A tyrosine on an exposed N-terminal strand marks this site on glucosamine 6-phosphate N-acetyltransferase from Chlamydomonadales. Beside the strand lie a loop and helices that present both aliphatic side chains and lysines.

Target sequence: MEYAIRLLDTSDYEKGYLKLLSQLTTVGDISEETFKARVEEMRSMKSYFIHVIEDTEKEKIIGTASLIIELKFIHGCSKIGHIEDVVVDSTYRGLKLGQKLIDSLVERSRAEGCYKTILDCAESNSGFYEKCGFKKKEIQMVQYHD

Starting minibinder, 94 residues: DYPVLGYQVVTFNVSEDYSVSVFVEIFKRRGRYMSDIVVYLMNRRTKRFKYLEEQETSKDVVIINADGARITIRREKDRASVEVEFQGRTFRRR

Backbone model:
């Protein structure tokens, strides 16, 4: 069985990308037209790198994670990478695909000139990210807007 | 599931075209050290990768020969070292 790790493409709508995301959280009904428009919007911002893993024999997206580049003035006009929306299809566990995704985004972050890569996770997931080379550092603070 | 007592994670760029990723998780089961081992080979140009090995074993030395790579994994208690030989070159992580 062979896999490919690559950037998200608009054709991934037909390969179950949004169905995979629904294993992470609520996605809702998104039309193909809306999906393609959002992909183009993200591309125009030039700061989004969404990686996917495809099972090439089944033509199915089985993993995804996103990297967002944040520009800063500190550290001499530096950049940082921020990882979000990590999910691997629950039926593909035990293949270390989550770690492969994270490693690929850290590599991209370094290639983009970021001096660090950050993420937030539930405490129950900290062990996974520590295996990926991350260390606990700070606490996420959130304010929801109605 | 058993608590992870140690791990080794390494990716070697073994040539311009290939990398080998080795994942080792160490735990105990009924008083014996065990290793959960996963190995991938990736084509660096196409970004396609395939599964070379998955095993759970009590062996303290595991040798995997696949697709022109020889991967040697040595476990000592809760630590593991990895060696990969590919096209006459050797790559190591202690």
């Amino acid at each position: 069985m062979e896999y490919a790790i690559r950037l998200l493409d608009t054709s991934d709508y037909e390969k179950g990308y949004l169905k995979l995301l629904s294993q992470l959280t609520t996605v809702g009904d998104i039309s193909e037209e809306t999906f393609k428009a959002r992909v183009e919007e993200m591309r125009s911002m030039k700061s989004y790198f969404i990686h996917v893993i495809e099972d090439t024999e089944k033509e199915k997206i089985i993993g995804t994670a996103s990297l967002i580049i944040e520009l800063k003035f500190i550290h001499g006009c530096s950049k940082i990478g921020h990882i979000e929306d990590v999910v691997v299809d629950s039926t593909y566990r035990g293949l270390k695909l989550g770690q492969k995704l994270i490693d690929s985004l850290v590599e991209r972050s370094r290639a983009e000139g970021c001096y660090k890569t950050i993420l937030d996770c539930a405490e129950s997931n900290s062990g996974f990210y520590e295996k990926c080379g991350f260390k606990k550092k700070e606490i996420q603070m959130v304010q929801y807007h109605d | 599931d058993y608590p992870v007592l140690g791990y080794q994670v390494v990716t070697f760029n073994v040539s311009e075209d290939y990398s080998v990723s080795v994942f080792v998780e160490i735990f105990k089961r009924r008083g014996r050290y065990m290793s959960d081992i996963v190995v991938y080979l990736m084509n660096r140009r196409t970004k396609r990768f395939k599964y070379l090995e998955e095993q759970e074993t009590s062996k303290d030395v595991v040798i995997i020969n696949a697709d022109g790579a020889r991967i040697t994994i040595r476990r000592e208690k809760d630590r593991a070292s990895v060696e990969v030989e590919f096209q006459g070159r050797t790559f190591r992580r202690r």

The starting binder met the target with four strands, the fourth pairing with the backbone of that tyrosine, Tyr3, and of nearby Ile5. Each trial mutated the parent sequence, meaning the best binder up to that point. Every structure, gain, loss and tie described here was estimated by computation, not measured.

## Trial 1: Met42→Gln

Binder Met42, on strand 3, only grazed target Ile5 and Lys100. With Gln in its place, predicted binding was unchanged. The amide hydrogen-bonded to Lys100 without evident benefit, and Met stayed.

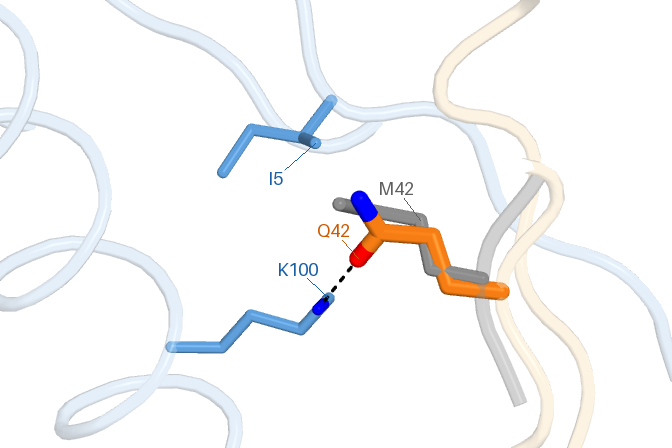
Met42→Gln beside target Ile5 and Lys100, with the old side chain gray, the new one orange and target residues blue. Each close-up shows one of several predicted models, with close polar atoms joined by dashes; some don't hold up in repeat predictions, and the text doesn't count them.

## Trial 2: Phe49→Leu

On strand 4, binder Phe49 paired with the backbone of target Tyr3 and nestled among Tyr3, Ile5, Ile53, Leu97 and Lys100. The Leu variant greatly underperformed in silico and could not be placed reliably on the target. Leucine was probably too small to fill this largely hydrophobic patch.

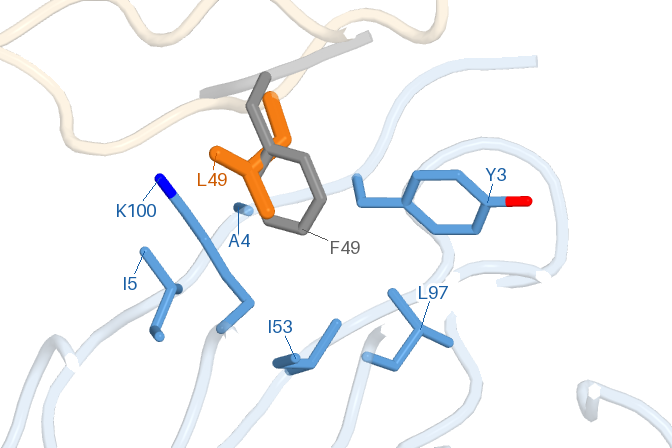
Phe49→Leu laid onto the earlier pose, among target Tyr3, Ile5, Ile53, Leu97 and Lys100.

## Trial 3: Tyr7→His

Binder Tyr7, on strand 1, rested against target Lys131. His made no appreciable difference to predicted affinity and was not kept. The smaller ring hardly reached Lys131, but new contacts elsewhere, including a salt bridge from binder Asp36 to target Lys96, may have compensated.

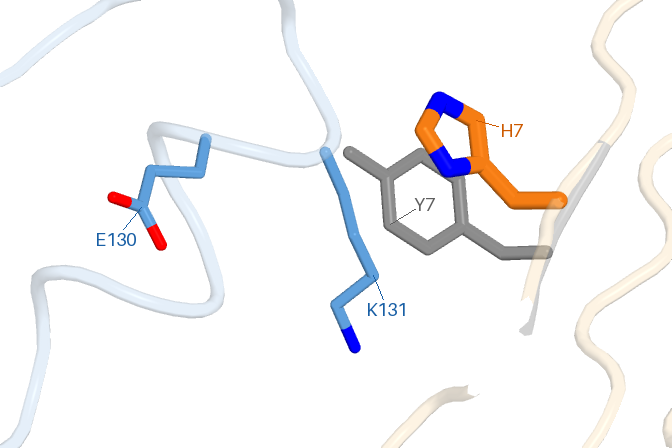
Tyr7→His near target Glu130 and Lys131.

## Trial 4: Lys47→Arg

Binder Lys47, on strand 4, lay against target Ile5 and shared a backbone hydrogen bond with it. Arg left predicted binding about level, so Lys stayed. Both contacts survived, and an added salt bridge to target Glu107 was perhaps too exposed to water to contribute much.

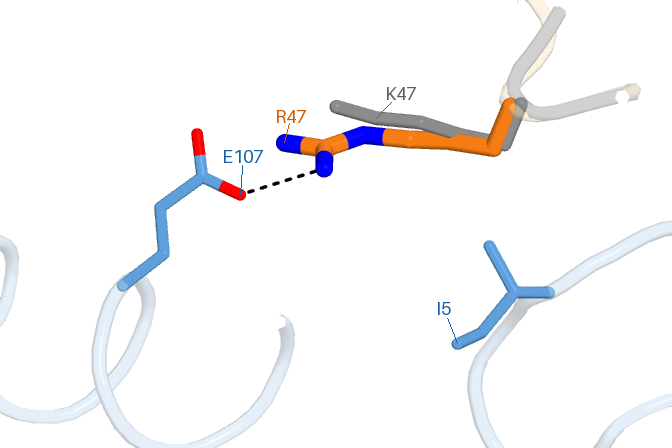
Lys47→Arg with target Ile5 and Glu107.

## Trial 5: Lys47→Gly

The same binder lysine, with its packing and backbone bond to target Ile5, was replaced by Gly. Predicted binding improved, and the variant became the parent sequence. The backbone bond persisted, binder Phe49 gained contact with target Ala4, and binder Arg48 eased away from target Glu2. Glycine's flexibility may have let the paired strands settle more comfortably.

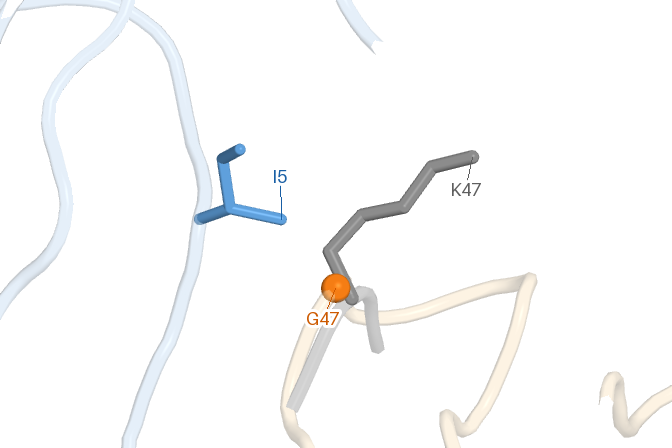
Lys47→Gly opposite target Ile5.

## Trial 6: Gly47→Arg/Arg48→Lys

Binder Gly47 bonded to the backbone of target Ile5, while its neighbor Arg48 brushed target Glu2, Tyr3, Ala4 and Thr56. Mutating both lowered predicted affinity. Arg47 kept the backbone bond and leaned on Ile5, and Lys48 met Glu2. Losing the glycine could account for the decline, although the mutations were not separated here.

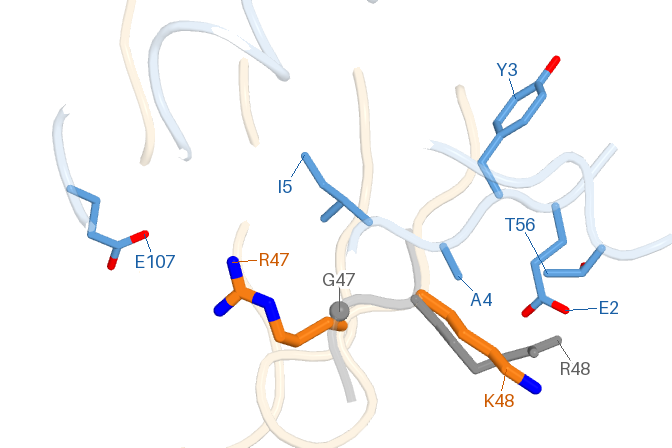
Gly47→Arg/Arg48→Lys along target Glu2, Tyr3, Ala4 and Ile5.

## Trial 7: Arg48→Asp

Binder Arg48, in light contact with target Glu2, Tyr3, Ala4 and Thr56, was given the opposite charge. Predicted binding was sharply reduced, and no dependable complex emerged. Repulsion between Asp and Glu2 is a plausible cause.

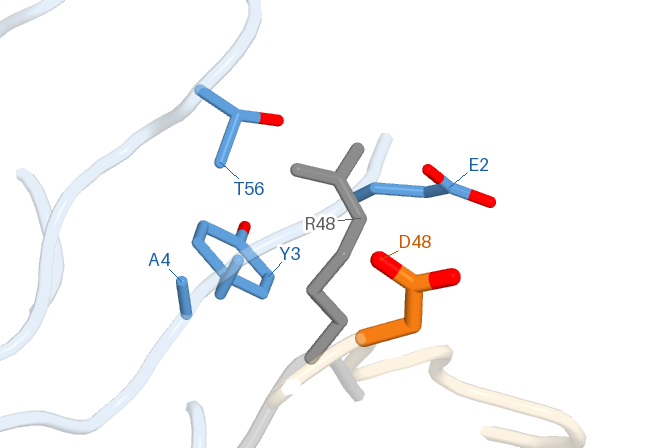
Arg48→Asp laid onto the earlier pose, near target Glu2 and Thr56.

## Trial 8: Arg48→Phe

An aromatic ring replaced the same binder arginine at the fringe of target Glu2 and Thr56. This variant fell far below the parent sequence in silico, and its placement was uncertain. Since Phe is uncharged, repulsion alone cannot explain the position's sensitivity; a long, positive side chain may suit the neighborhood of Glu2.

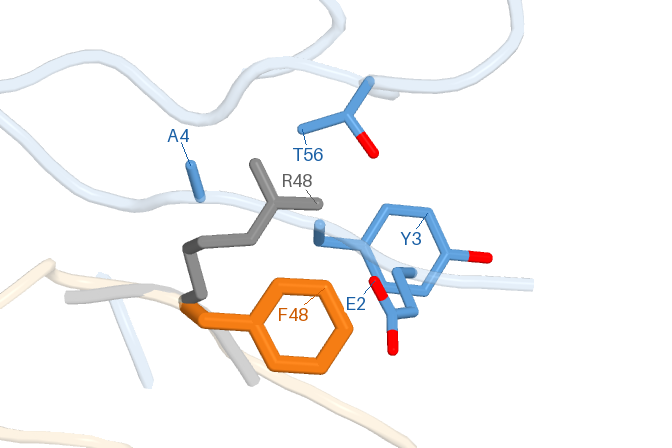
Arg48→Phe laid onto the earlier pose, beside target Glu2, Tyr3, Ala4 and Thr56.

## Trial 9: Glu25→Asp/Tyr51→Leu

Binder Glu25, on strand 2, formed salt bridges with target Lys96 and Lys131. Binder Tyr51, on strand 4, touched target Tyr3 and Leu95 and hydrogen-bonded to the Leu95 backbone. Predicted affinity was much higher with the pair of mutations, and both were carried forward.

Asp25 preserved the salt bridges, while Leu51 made a backbone hydrogen bond with target Met1, extending the strand pairing. Binder Ser21 and Phe23 also reached target Lys100, and binder Tyr40 reached target Tyr3. The shorter side chains may have allowed closer seating, but neither can be credited alone.

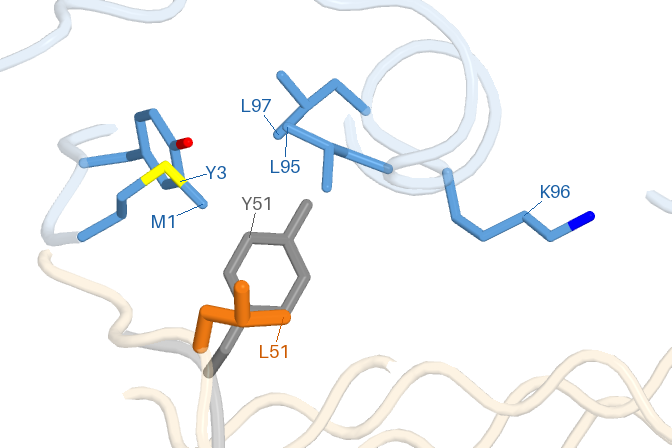
Tyr51→Leu with target Met1, Tyr3 and Leu95.

## Trial 10: Phe23→Tyr

Binder Phe23, on strand 2, lay across target Lys96, Gln99 and Lys100. Adding a hydroxyl was neutral in silico, and Phe stayed. Tyr still covered Lys96 and Gln99, though it and binder Ser21 lost their contacts with Lys100, suggesting that those were dispensable.

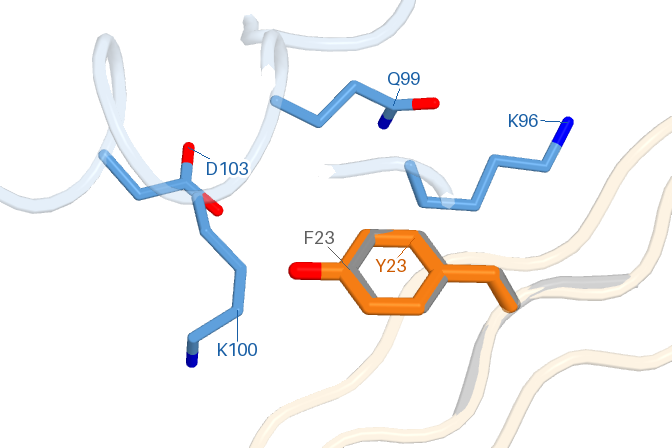
Phe23→Tyr against target Lys96, Gln99 and Lys100.

## Trial 11: Glu54→Tyr

Farther along strand 4, binder Glu54 scarcely reached target Leu95. Predicted binding held steady with Tyr, which was not adopted. The ring packed against Leu95, but extra contact at this edge apparently added little.

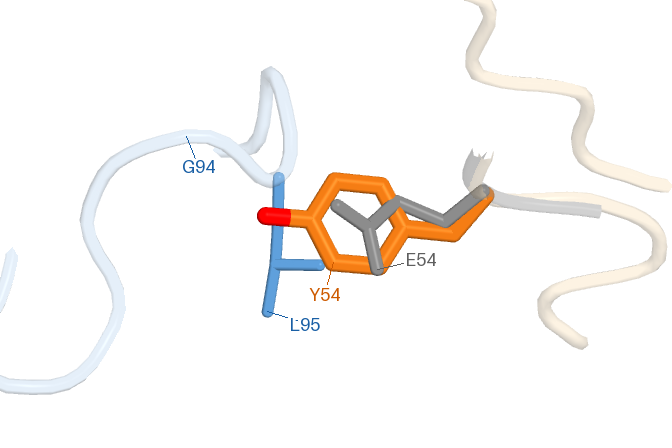
Glu54→Tyr near target Gly94 and Leu95.

## Trial 12: Leu51→Phe

Binder Leu51 was paired with the backbone of target Met1. Substituting Phe greatly reduced predicted binding. The ring lay on target Leu95, as Tyr51 once had, and the Met1 bond disappeared. An aromatic residue here may draw the strand away from the target's N-terminus.

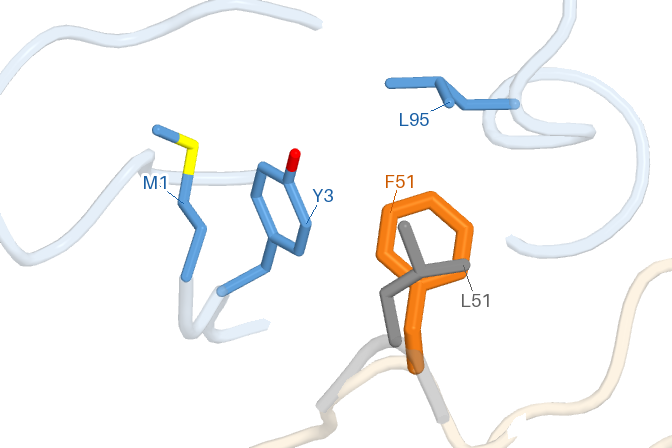
Leu51→Phe among target Met1, Tyr3 and Leu95.

## Trial 13: Phe49→Leu

This mutation was repeated in the current parent sequence, where binder Phe49 touched target Tyr3, Ala4, Ile5, Ile53, Leu97 and Lys100. Predicted affinity was again far lower. The binder took a different pose, with Leu49 bonding to the backbone of Ile5 instead of Tyr3 and contacting target Ile5 and Ser104. The phenyl ring probably helped hold the strands in register.

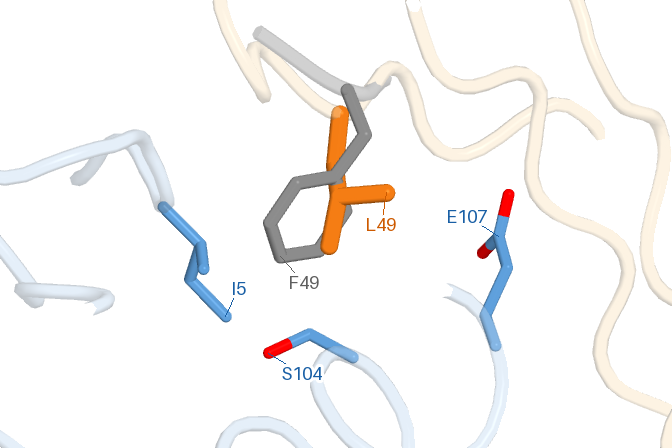
Phe49→Leu with the old binder laid onto the new pose, near target Ile5, Ser104 and Glu107.

## Trial 14: Val38→Lys/Tyr40→Asn

On strand 3, binder Val38 touched target Lys96. Binder Tyr40 contacted target Tyr3, Leu95 and Lys100 and hydrogen-bonded to the Leu95 backbone. The double mutant underperformed severely in silico and yielded no trustworthy pose. A positive charge beside Lys96, loss of the ring, or both could be responsible.

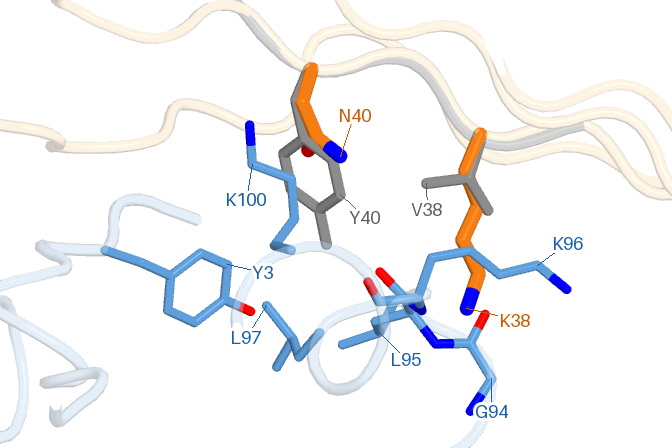
Val38→Lys/Tyr40→Asn laid onto the earlier pose, by target Tyr3, Leu95, Lys96 and Lys100.

## Trial 15: Tyr40→His

Binder Tyr40, set among target Tyr3, Leu95 and Lys100, was next mutated alone. Predicted binding was essentially unchanged, and Tyr remained. His kept the hydrogen bond to the Leu95 backbone and contacted target Lys96 and Lys100, while binder Leu51 picked up packing on Tyr3 and Leu95. A smaller ring able to donate a hydrogen bond appeared sufficient.

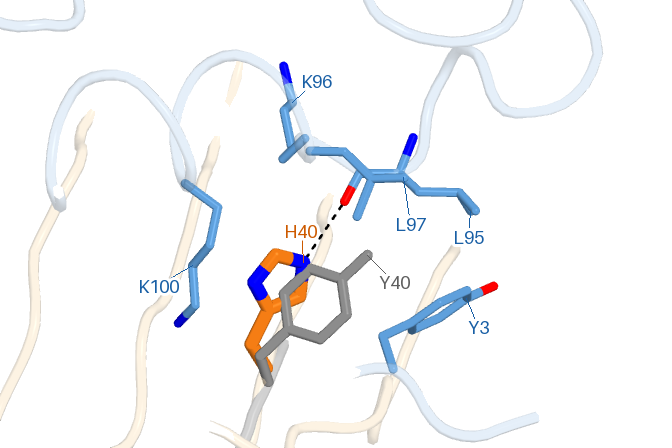
Tyr40→His with target Tyr3, Leu95, Lys96 and Lys100.

## Trial 16: Val9→Asn

Binder Val9, on strand 1, made only glancing contact with target Gln99 and Lys131. The Asn variant outperformed the parent sequence in silico and replaced it. Asn9 packed against Gln99 and hydrogen-bonded to the Lys131 backbone, which probably outweighed the lost bond between binder Ser21 and target Lys100.

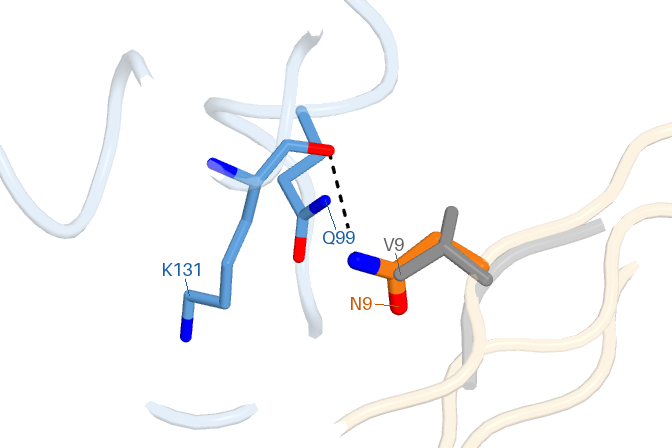
Val9→Asn beside target Gln99 and Lys131.

## Trial 17: Asp25→Glu/Arg48→Pro

Binder Asp25 bridged target Lys96 and Lys131, and binder Arg48 by now formed a salt bridge with target Glu2 and touched Thr56. Together the mutations cut predicted affinity steeply. Glu25 kept only the Lys131 salt bridge, and Pro48 merely rested on Glu2. Binder Gly47 lost its backbone bond to target Ile5, and binder Phe49 lost target Ile53. Proline likely distorted the strand, though Glu25 may have contributed.

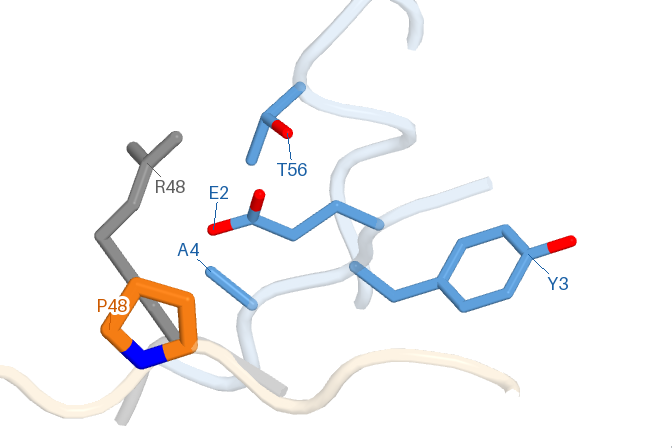
Arg48→Pro near target Glu2, Tyr3, Ala4 and Thr56.

## Trial 18: Ser21→Tyr/Phe49→Met

Binder Ser21, on strand 2, skimmed target Lys100, while binder Phe49 filled the hydrophobic patch. Predicted binding was much weaker with both replaced. Tyr21 lay on Lys100, which binder Phe23 and Tyr40 no longer covered. Met49 kept the backbone bond to target Tyr3 but lost Ala4, Ile53 and Leu97. An underfilled patch would agree with the Leu49 results, although an effect of Tyr21 cannot be excluded.

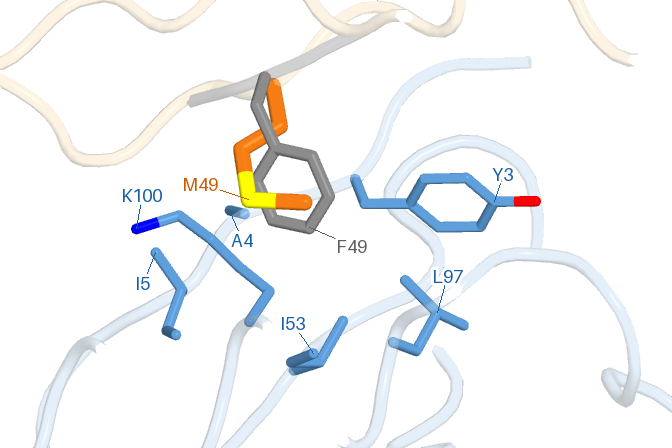
Phe49→Met among target Tyr3, Ile5, Ile53, Leu97 and Lys100.

## Trial 19: Val38→Glu

Binder Val38 sat against Leu95 and Lys96 in the target's loop. Glu underperformed by a wide margin in silico. It touched Lys96 without forming a salt bridge, and binder Tyr40 lost its hold on target Tyr3 and Leu95. The position probably suits a compact, nonpolar residue better than a long, charged one.

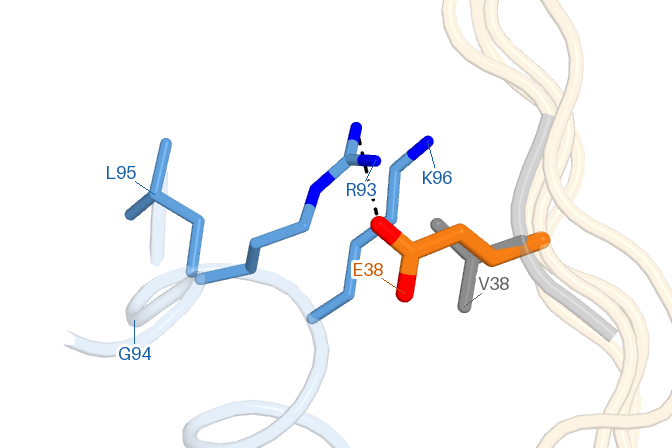
Val38→Glu against target Arg93, Gly94, Leu95 and Lys96.

## The resulting design and the target's preferences

The best design came from trial 16 and carried Val9→Asn/Glu25→Asp/Lys47→Gly/Tyr51→Leu. Its predicted binding was far better than the starting design's, and its interface was modelled with confidence.

Final sequence: DYPVLGYQNVTFNVSEDYSVSVFVDIFKRRGRYMSDIVVYLMNRRTGRFKLLEEQETSKDVVIINADGARITIRREKDRASVEVEFQGRTFRRR

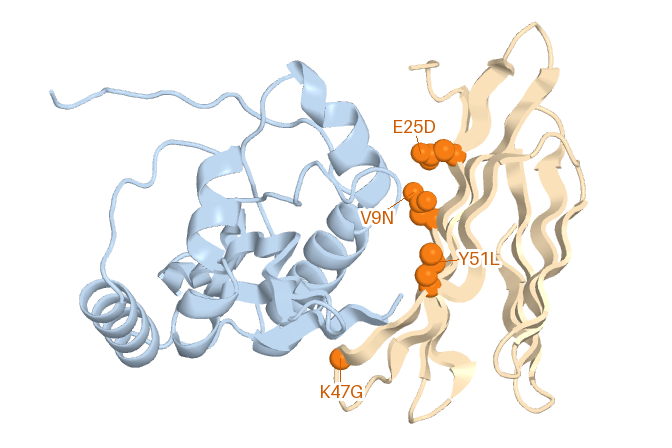
The final complex, with the target pale blue, the binder pale orange and side chains that differ from the start as orange spheres.

The predictions favor a binder strand that pairs with target Ile5, Tyr3 and Met1 through binder positions 47, 49 and 51. Along it they prefer Gly at 47, Arg at 48 beside target Glu2, Phe at 49 reaching target Ile53 and Leu97, and Leu at 51. On the binder's other strands, they favor a compact hydrophobic residue at 38 and a hydrogen-bonding ring, Tyr or His, at 40, both facing the target's Leu95 loop. Binder position 23 accepts Phe or Tyr, Asp at 25 bridges target Lys96 and Lys131, and Asn at binder position 9 reaches the target's backbone.

The predictions argue against Leu at binder position 49, Asp or Phe at 48, Phe at 51 and Glu at 38. Met49, Pro48, Lys38 and Asn40 are also suspect, though each appeared only in a double mutant. Added side-chain contacts at 42, 47 and 54 brought no computed gain, so the predictions give priority to continuous strand pairing and a well-filled hydrophobic patch.